The target is a ChrR-like cupin domain-containing protein from Alphaproteobacteria.

Target sequence: MTNIPTLKDIKFGPMPAIEGLEVRVLDVDLDRQIADAVFRFPPNQLVAMHRHVSQTNMMILDGELQIFEEDGSIRDRRTAGKYYRGTRDDAHTEGGGPDGAIVLYSVRGHGVAEIIEILDDKGDVLGALTFNDVAAIEAAQSA

Starting binder sequence: SEFLVPIAEEFLKKMKRAKGSKNRETIIKKYNQMESLIKAMKKGDSPELEKELIKIIKEMKKLVQ

Structure prediction before any mutation:
């Protein structure tokens, strides 16, 4: 019987420019604009406010991902074992619950470079995560 | 984008410790190319600079393995 890779076998590294967040890029295809990455969220810490430019689907692999509206109200609490299609592109933030979260993100683009836009407290774009960024993370990460 | 320069700088830190005598001259050349590329990207990023960065990262990883 062949062992199926488990969550403990994922070699996470620090996500550049985001303290506390860890990442393992699983697949990148720049021509097709596909990116699959697993993120490990620390407990009770929100990432920067952002919105999706490229369709981002997810599956929670462990723990709970908590998603908040721009005004701070709860949008969703997502637990392990369920697949979620990206159907919204409005401003939000997210973070791991009390035990953190491990989340598979599966991204497909539509001809633009951006996966997400990062927003300031006024809703203005501070920067973006792009498919090239994900490809660079993949290229640089440990085998 | 704003993520690529930090990625490249962290990678270069790792490469300082991984220099091998067999490929030393080629590694130093690519290291210098990458520093120049990072400097250019800080002055003005472009898709062409980013693709070249990714290419050089991949080439250097092959040389140190």
């Amino acid at each position: 019987m062949t062992n199926i890779p488990t969550l403990k076998d994922i070699k996470f590294g620090p996500m550049p420019a985001i303290e506390g967040l860890e990442v393992r890029v699983l697949d990148v295809d720049l021509d097709r604009q596909i990116a699959d990455a697993v993120f490990r969220f620390p407990p009770n810490q929100l990432v920067a406010m952002h919105r999706h430019v490229s369709q981002t689907n997810m599956m929670i692999l462990d723990g709970e991902l908590q998603i908040f509206e721009e005004d701070g109200s709860i949008r969703d609490r997502r637990t392990a074992g369920k697949y979620y299609r990206g159907t919204r592109d409005d401003a939000h933030t997210e973070g791991g619950g009390p035990d953190g979260a491990i989340v598979l993100y599966s991204v497909r683009g539509h001809g633009v470079a951006e996966i997400i836009e990062i927003l300031d407290d006024k809703g203005d774009v501070l920067g973006a995560l792009t498919f090239n960024d994900v490809a660079a993370i993949e290229a640089a990460q440990s085998a | 984008s704003e993520f690529l320069v930090p990625i490249a700088e962290e990678f270069l830190k790792k490469m300082k410790r991984a220099k091998g005598s067999k490929n030393r001259e080629t590694i130093i050349k690519k290291y210098n190319q990458m520093e120049s590329l990072i400097k250019a990207m800080k002055k003005g990023d472009s898709p062409e600079l980013e693709k070249e960065l990714i290419k050089i990262i991949k080439e250097m990883k092959k040389l140190v393995q």

All structures and binding changes here come from a model's predictions for each variant, not from measurements.

What happens when the starting binder takes the mutation F11M?

Prediction: Computed binding goes down. Phe11, in the binder's first helix, rests against the target's Ala140. A flexible methionine may cover that small side chain less well than a ring, but the candidate's position is too uncertain to tell. The starting design remains the incumbent, the best so far.

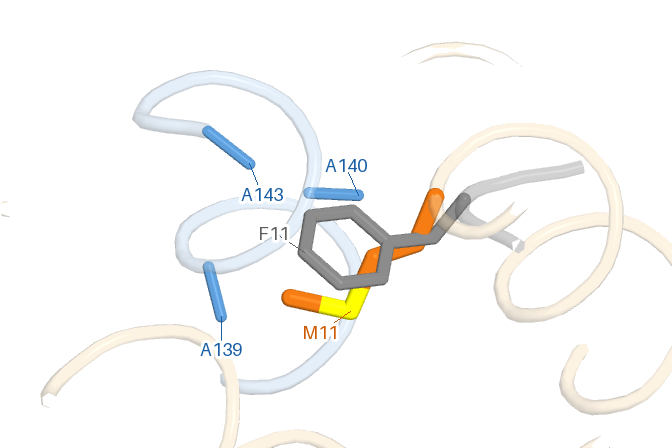
F11M near target Ala139, Ala140 and Ala143, with the old side chain gray, the new one orange and target residues blue. Dashes in these pictures mark polar contacts in a single prediction; only those that persist from model to model count as bonds in the text.

How does leucine fare at the same position, in F11L?

Prediction: Computed binding goes down sharply, and Phe11 stays. No reliable arrangement emerges for the complex. Since leucine and methionine are both nonpolar, the surface at target Ala140 seems to need phenylalanine's reach or flat shape as well as its hydrophobicity.

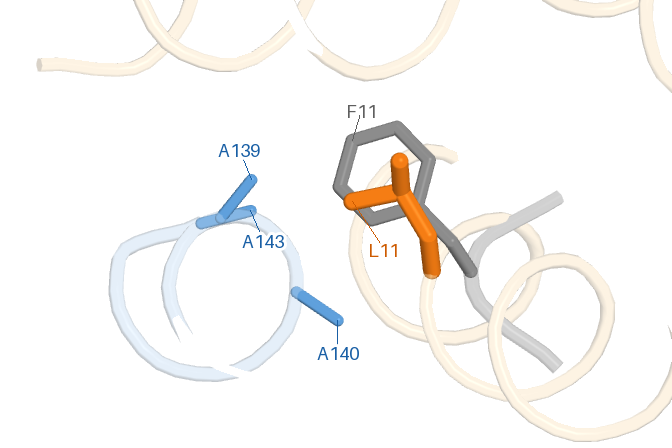
F11L beside target Ala139, Ala140 and Ala143.

What does E2N do in the binder's opening loop?

Prediction: Computed binding holds about steady. Glu2 lies against target Gly127 and hydrogen-bonds to the backbone of target Ala128. Asn2 keeps the Gly127 contact without that bond, which suggests the bond contributes little. The incumbent keeps Glu2.

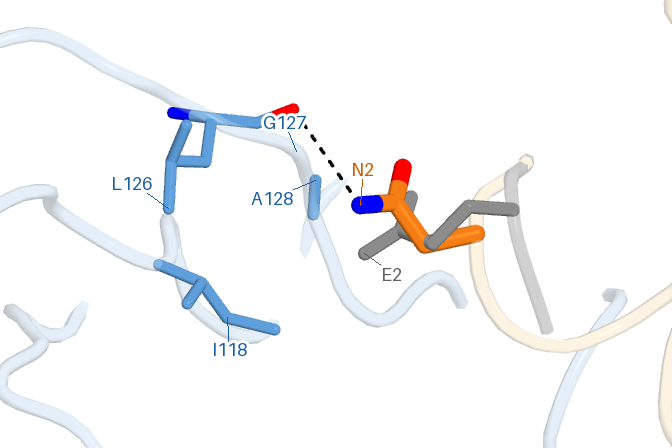
E2N with target Ile118, Leu126, Gly127 and Ala128.

What comes of L4W, early in the first helix?

Prediction: Computed binding goes far down, so Leu4 is retained. The leucine sits against Asp133 and Ala136 on a target helix. Tryptophan's double ring may be too bulky there, although the model cannot place this candidate well enough to show a clash.

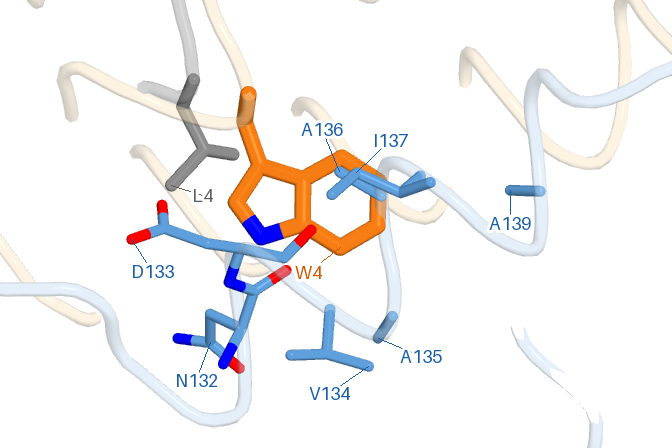
L4W laid onto the earlier design's pose, by target residues including Asn132, Asp133 and Ala136.

How do F3Y and I57K perform together?

Prediction: Computed binding goes down steeply, and neither is kept. Binder Phe3 nestles in a largely nonpolar patch that includes target Met15, Ile18, Ile118 and Leu129, while Ile57, in the binder's third helix, meets target Ala139 and Ala140. Burying either tyrosine's hydroxyl or lysine's charge could be costly, but the new contacts are uncertain and the two effects cannot be separated.

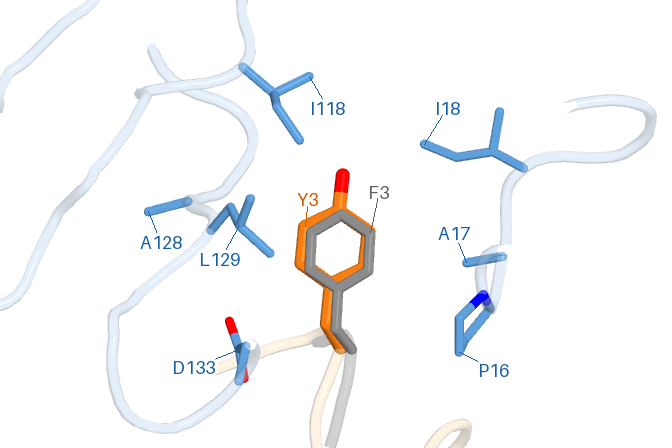
F3Y among target residues including Ile18, Ile118 and Leu129.

What about K51R with K61G, both in the third helix?

Prediction: Computed binding goes up, making this candidate the incumbent. Neither lysine nor arginine at binder position 51 holds a steady target contact. Lys61 hydrogen-bonds to the backbone of target Ala139 and Gln141, whereas Gly61 only grazes target Ala143, which binder Phe11 now also contacts. Removing the long lysine may let the target's end settle against the ring, though neither mutation is tested alone.

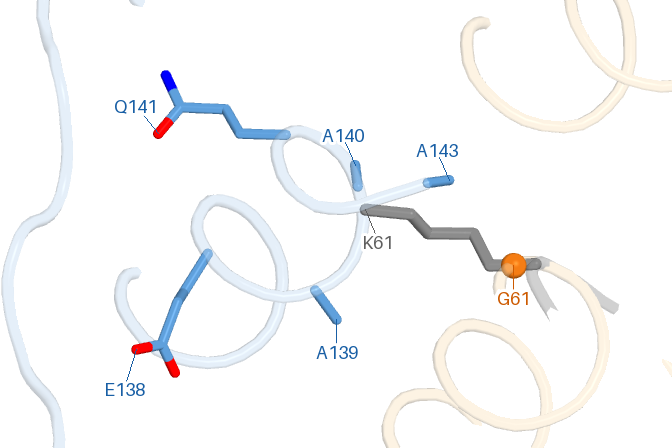
K61G near target residues including Ala139, Gln141 and Ala143.

Does S1L, at the binder's first residue, make a difference?

Prediction: Computed binding is essentially unchanged, and Ser1 stays. The serine hydrogen-bonds to target Asp133, while leucine finds no lasting partner. That bond therefore appears dispensable.

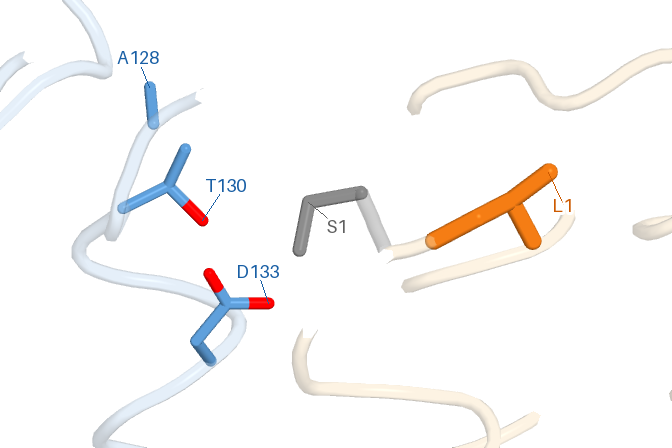
S1L with target Ala128, Thr130 and Asp133.

And what if that serine becomes glycine, in S1G?

Prediction: Computed binding goes up, and Gly1 joins the incumbent. In place of serine's bond, the glycine backbone hydrogen-bonds to target Thr130 and Asp133, and the backbone of binder Leu4 gains a bond to Asp133 too. Glycine's flexibility probably lets the chain turn its own backbone toward these polar residues.

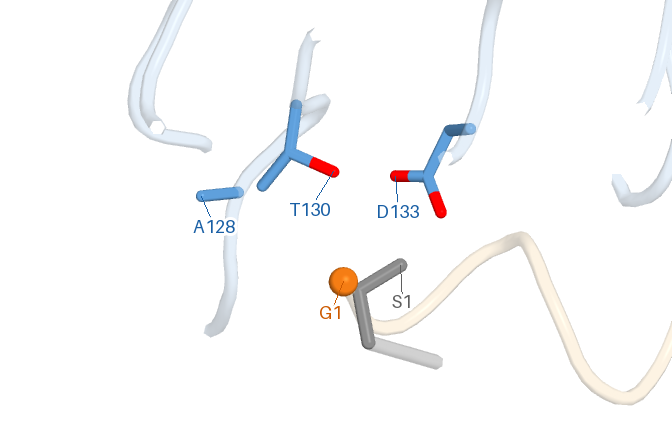
S1G beside target Ala128, Thr130 and Asp133.

How does the binder respond to L4F?

Prediction: Computed binding goes up, so Phe4 is carried forward. Like the incumbent's leucine, it lies against target Asn132, Asp133 and Ala136 and makes the backbone bond to Asp133. The contacts alone do not explain the gain. A single flat ring may cover this stretch of helix more fully than leucine, without tryptophan's bulk.

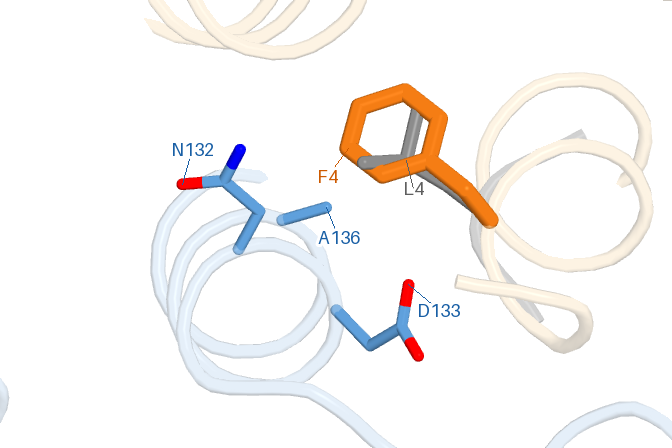
L4F against target Asn132, Asp133 and Ala136.

What is the effect of E50P in the third helix?

Prediction: Computed binding goes down, and Glu50 remains. Proline still touches target Asn132 and removes a negative charge near target Asp133, but gives up glutamate's hydrogen bond to Asn132. Elsewhere, binder Arg51 gains contact with target Leu30 and a salt bridge to target Asp31, while binder Glu2 loses its backbone bond to target Ala128. The binder may shift, with the lost bonds outweighing the gains.

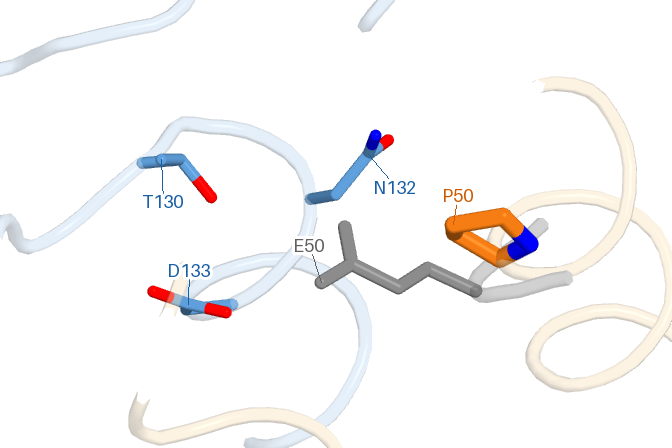
E50P near target Thr130, Asn132 and Asp133.

Where does pairing F3L with E50D lead?

Prediction: Computed binding goes down by a wide margin, and both are dropped. Asp50 preserves glutamate's contact and hydrogen bond with target Asn132. Leu3, however, only skims the patch that Phe3 fills and no longer reaches target Ile18 or Ile118. The binder's opening loop also loses its backbone bonds to target Ala128, Thr130 and Asp133. This points toward F3L, although the pair leaves the cause unproven.

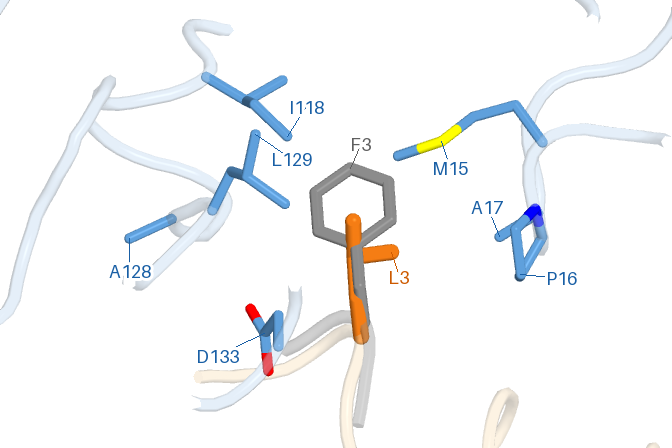
F3L among target residues including Met15, Ile118 and Leu129.

What follows when F11R puts a charge in the first helix?

Prediction: Computed binding goes down heavily, leaving the incumbent as it is. Phe11 by now covers target Ala140 and Ala143, whose methyl groups offer nothing to balance arginine's charge. That mismatch is a plausible cause, but the candidate has no dependable placement to confirm it.

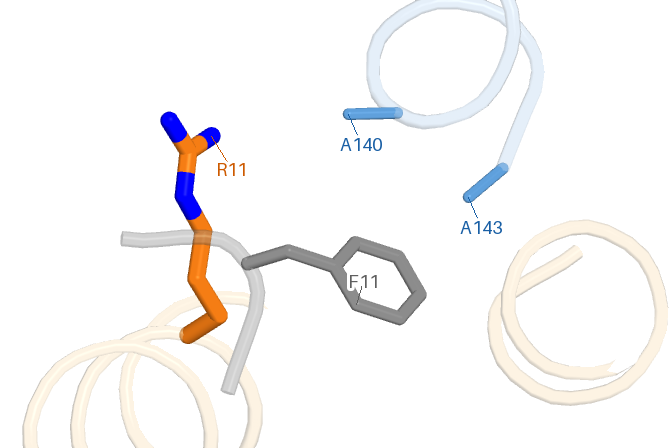
F11R laid onto the earlier design's pose, by target Ala140 and Ala143.

How does the charge reversal E2R play out?

Prediction: Computed binding goes up, and this candidate becomes the incumbent. Arg2 keeps the contact with target Gly127 and the backbone-to-backbone bond with target Ala128. It gives up glutamate's additional bond to Ala128 but reaches target Ile118 and Leu126, while binder Pro6 picks up target Pro16. Arginine's new partners are nonpolar, so its length may matter more than its charge.

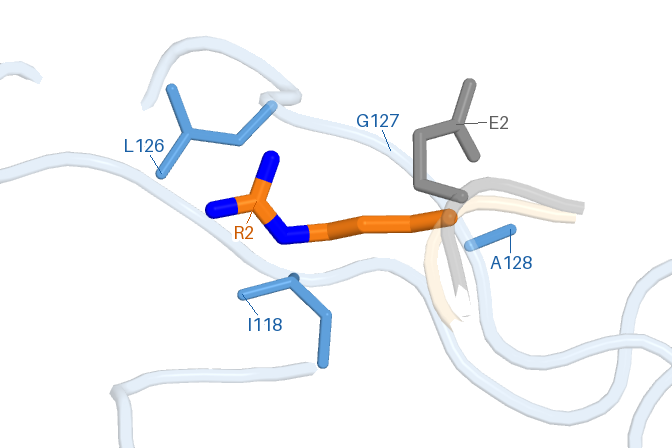
E2R alongside target Ile118, Leu126, Gly127 and Ala128.

What do K58R and Q65N do near the binder's far end?

Prediction: Computed binding stays about level, and neither is adopted. Arg58 keeps lysine's contact with target Ala139 and adds a salt bridge to target Glu138. Asn65 hydrogen-bonds to the backbone of target Ser142, a residue Gln65 only brushes. Binder Pro6 meanwhile loses target Pro16. That loss may offset the gains, or the new polar bonds may earn little in competition with water.

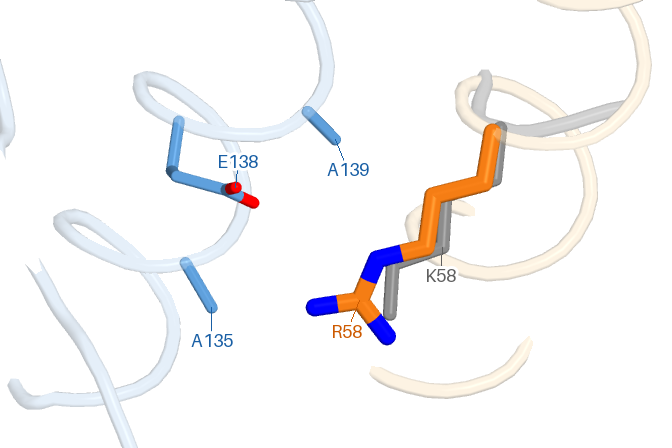
K58R with target Ala135, Glu138 and Ala139.

What if Q65N comes with I57M instead?

Prediction: Computed binding hardly moves, so the incumbent stands. Met57 adds target Ala136 to isoleucine's contacts with Ala139 and Ala140. Asn65 bonds to the backbone of target Ser142 and meets Ala143, and the backbone of binder Pro47 bonds to target Asn132. However, binder Arg2 loses target Ile118 and Leu126, and binder Phe3 loses target Ala128, so gains and losses may cancel.

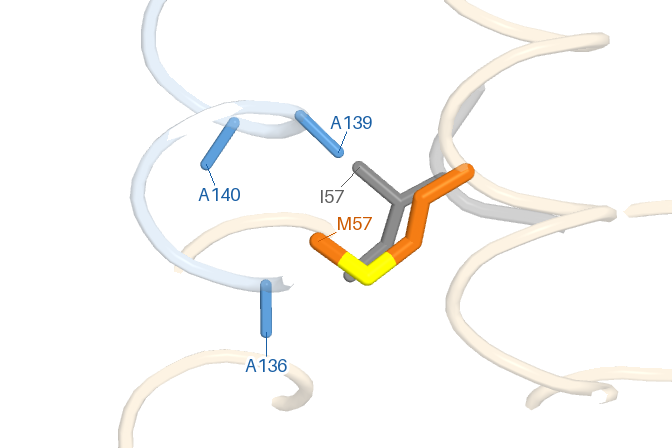
I57M beside target Ala136, Ala139 and Ala140.

How does F4W fare in the current incumbent?

Prediction: Computed binding goes down markedly, and Phe4 stays. Phenylalanine lies along target Asn132, Asp133 and Ala136, whereas the tryptophan candidate cannot be positioned with any certainty. Together with L4W, this suggests a limit on side-chain size or shape here.

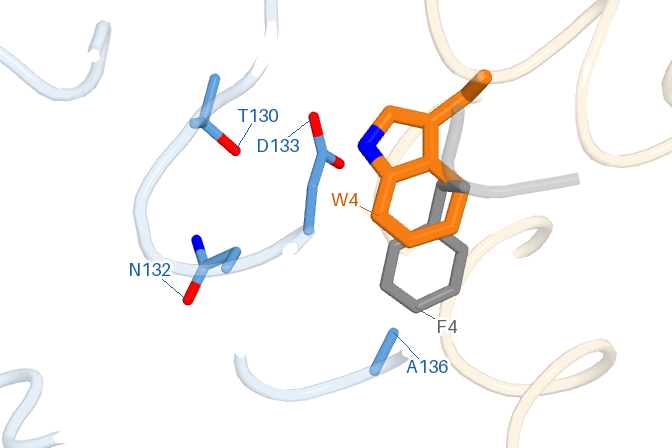
F4W near target Thr130, Asn132, Asp133 and Ala136.

Which design comes out best overall?

It is the incumbent carrying S1G, E2R, L4F, K51R and K61G. Its computed binding is far above the starting design's, and its interface is predicted with confidence.

Final binder sequence: GRFFVPIAEEFLKKMKRAKGSKNRETIIKKYNQMESLIKAMKKGDSPELERELIKIIKEMGKLVQ

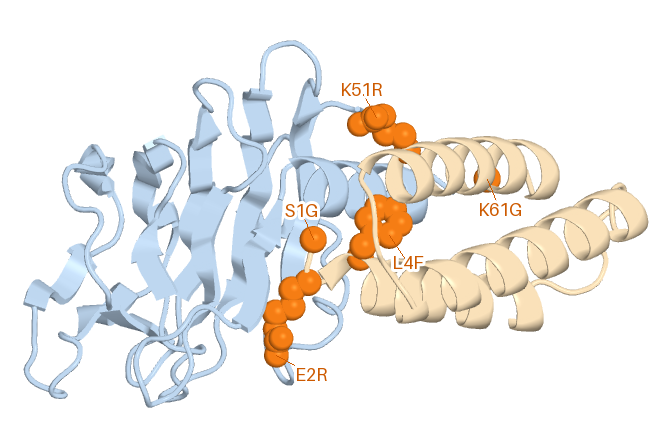
The whole final complex, with the target pale blue, the binder pale orange and side chains that differ from the start as orange spheres.

What does this target want from a binder?

The predictions favor a nonpolar face on the binder's first helix, built around phenylalanines. Phe3 fills the patch around target Met15, Ile18, Ile118 and Leu129, Phe4 lies along target Asn132, Asp133 and Ala136, and Phe11 covers target Ala140 and Ala143. Binder Pro6 and Ile7 extend this face to target Pro16.

In the opening loop, they favor glycine at position 1, with backbone bonds to target Thr130 and Asp133, and a long arginine at position 2, which reaches target Ile118 and Leu126 while its backbone pairs with Ala128. On the third helix, they favor a hydrogen-bonding partner for target Asn132 at position 50, with binder Ile54, Ile57 and Lys58 lining the target helix's alanines. Arg51 and Gly61 are supported only as a pair.

The predictions argue against tryptophan at binder position 4, proline at 50, and methionine, leucine or arginine at 11. Tyrosine or leucine at 3 and lysine at 57 are suspect, though each appears only alongside another mutation. Candidates that add polar bonds at the binder's far end bring no net computed gain, which suggests that close nonpolar fit and the opening loop's backbone bonds deserve priority.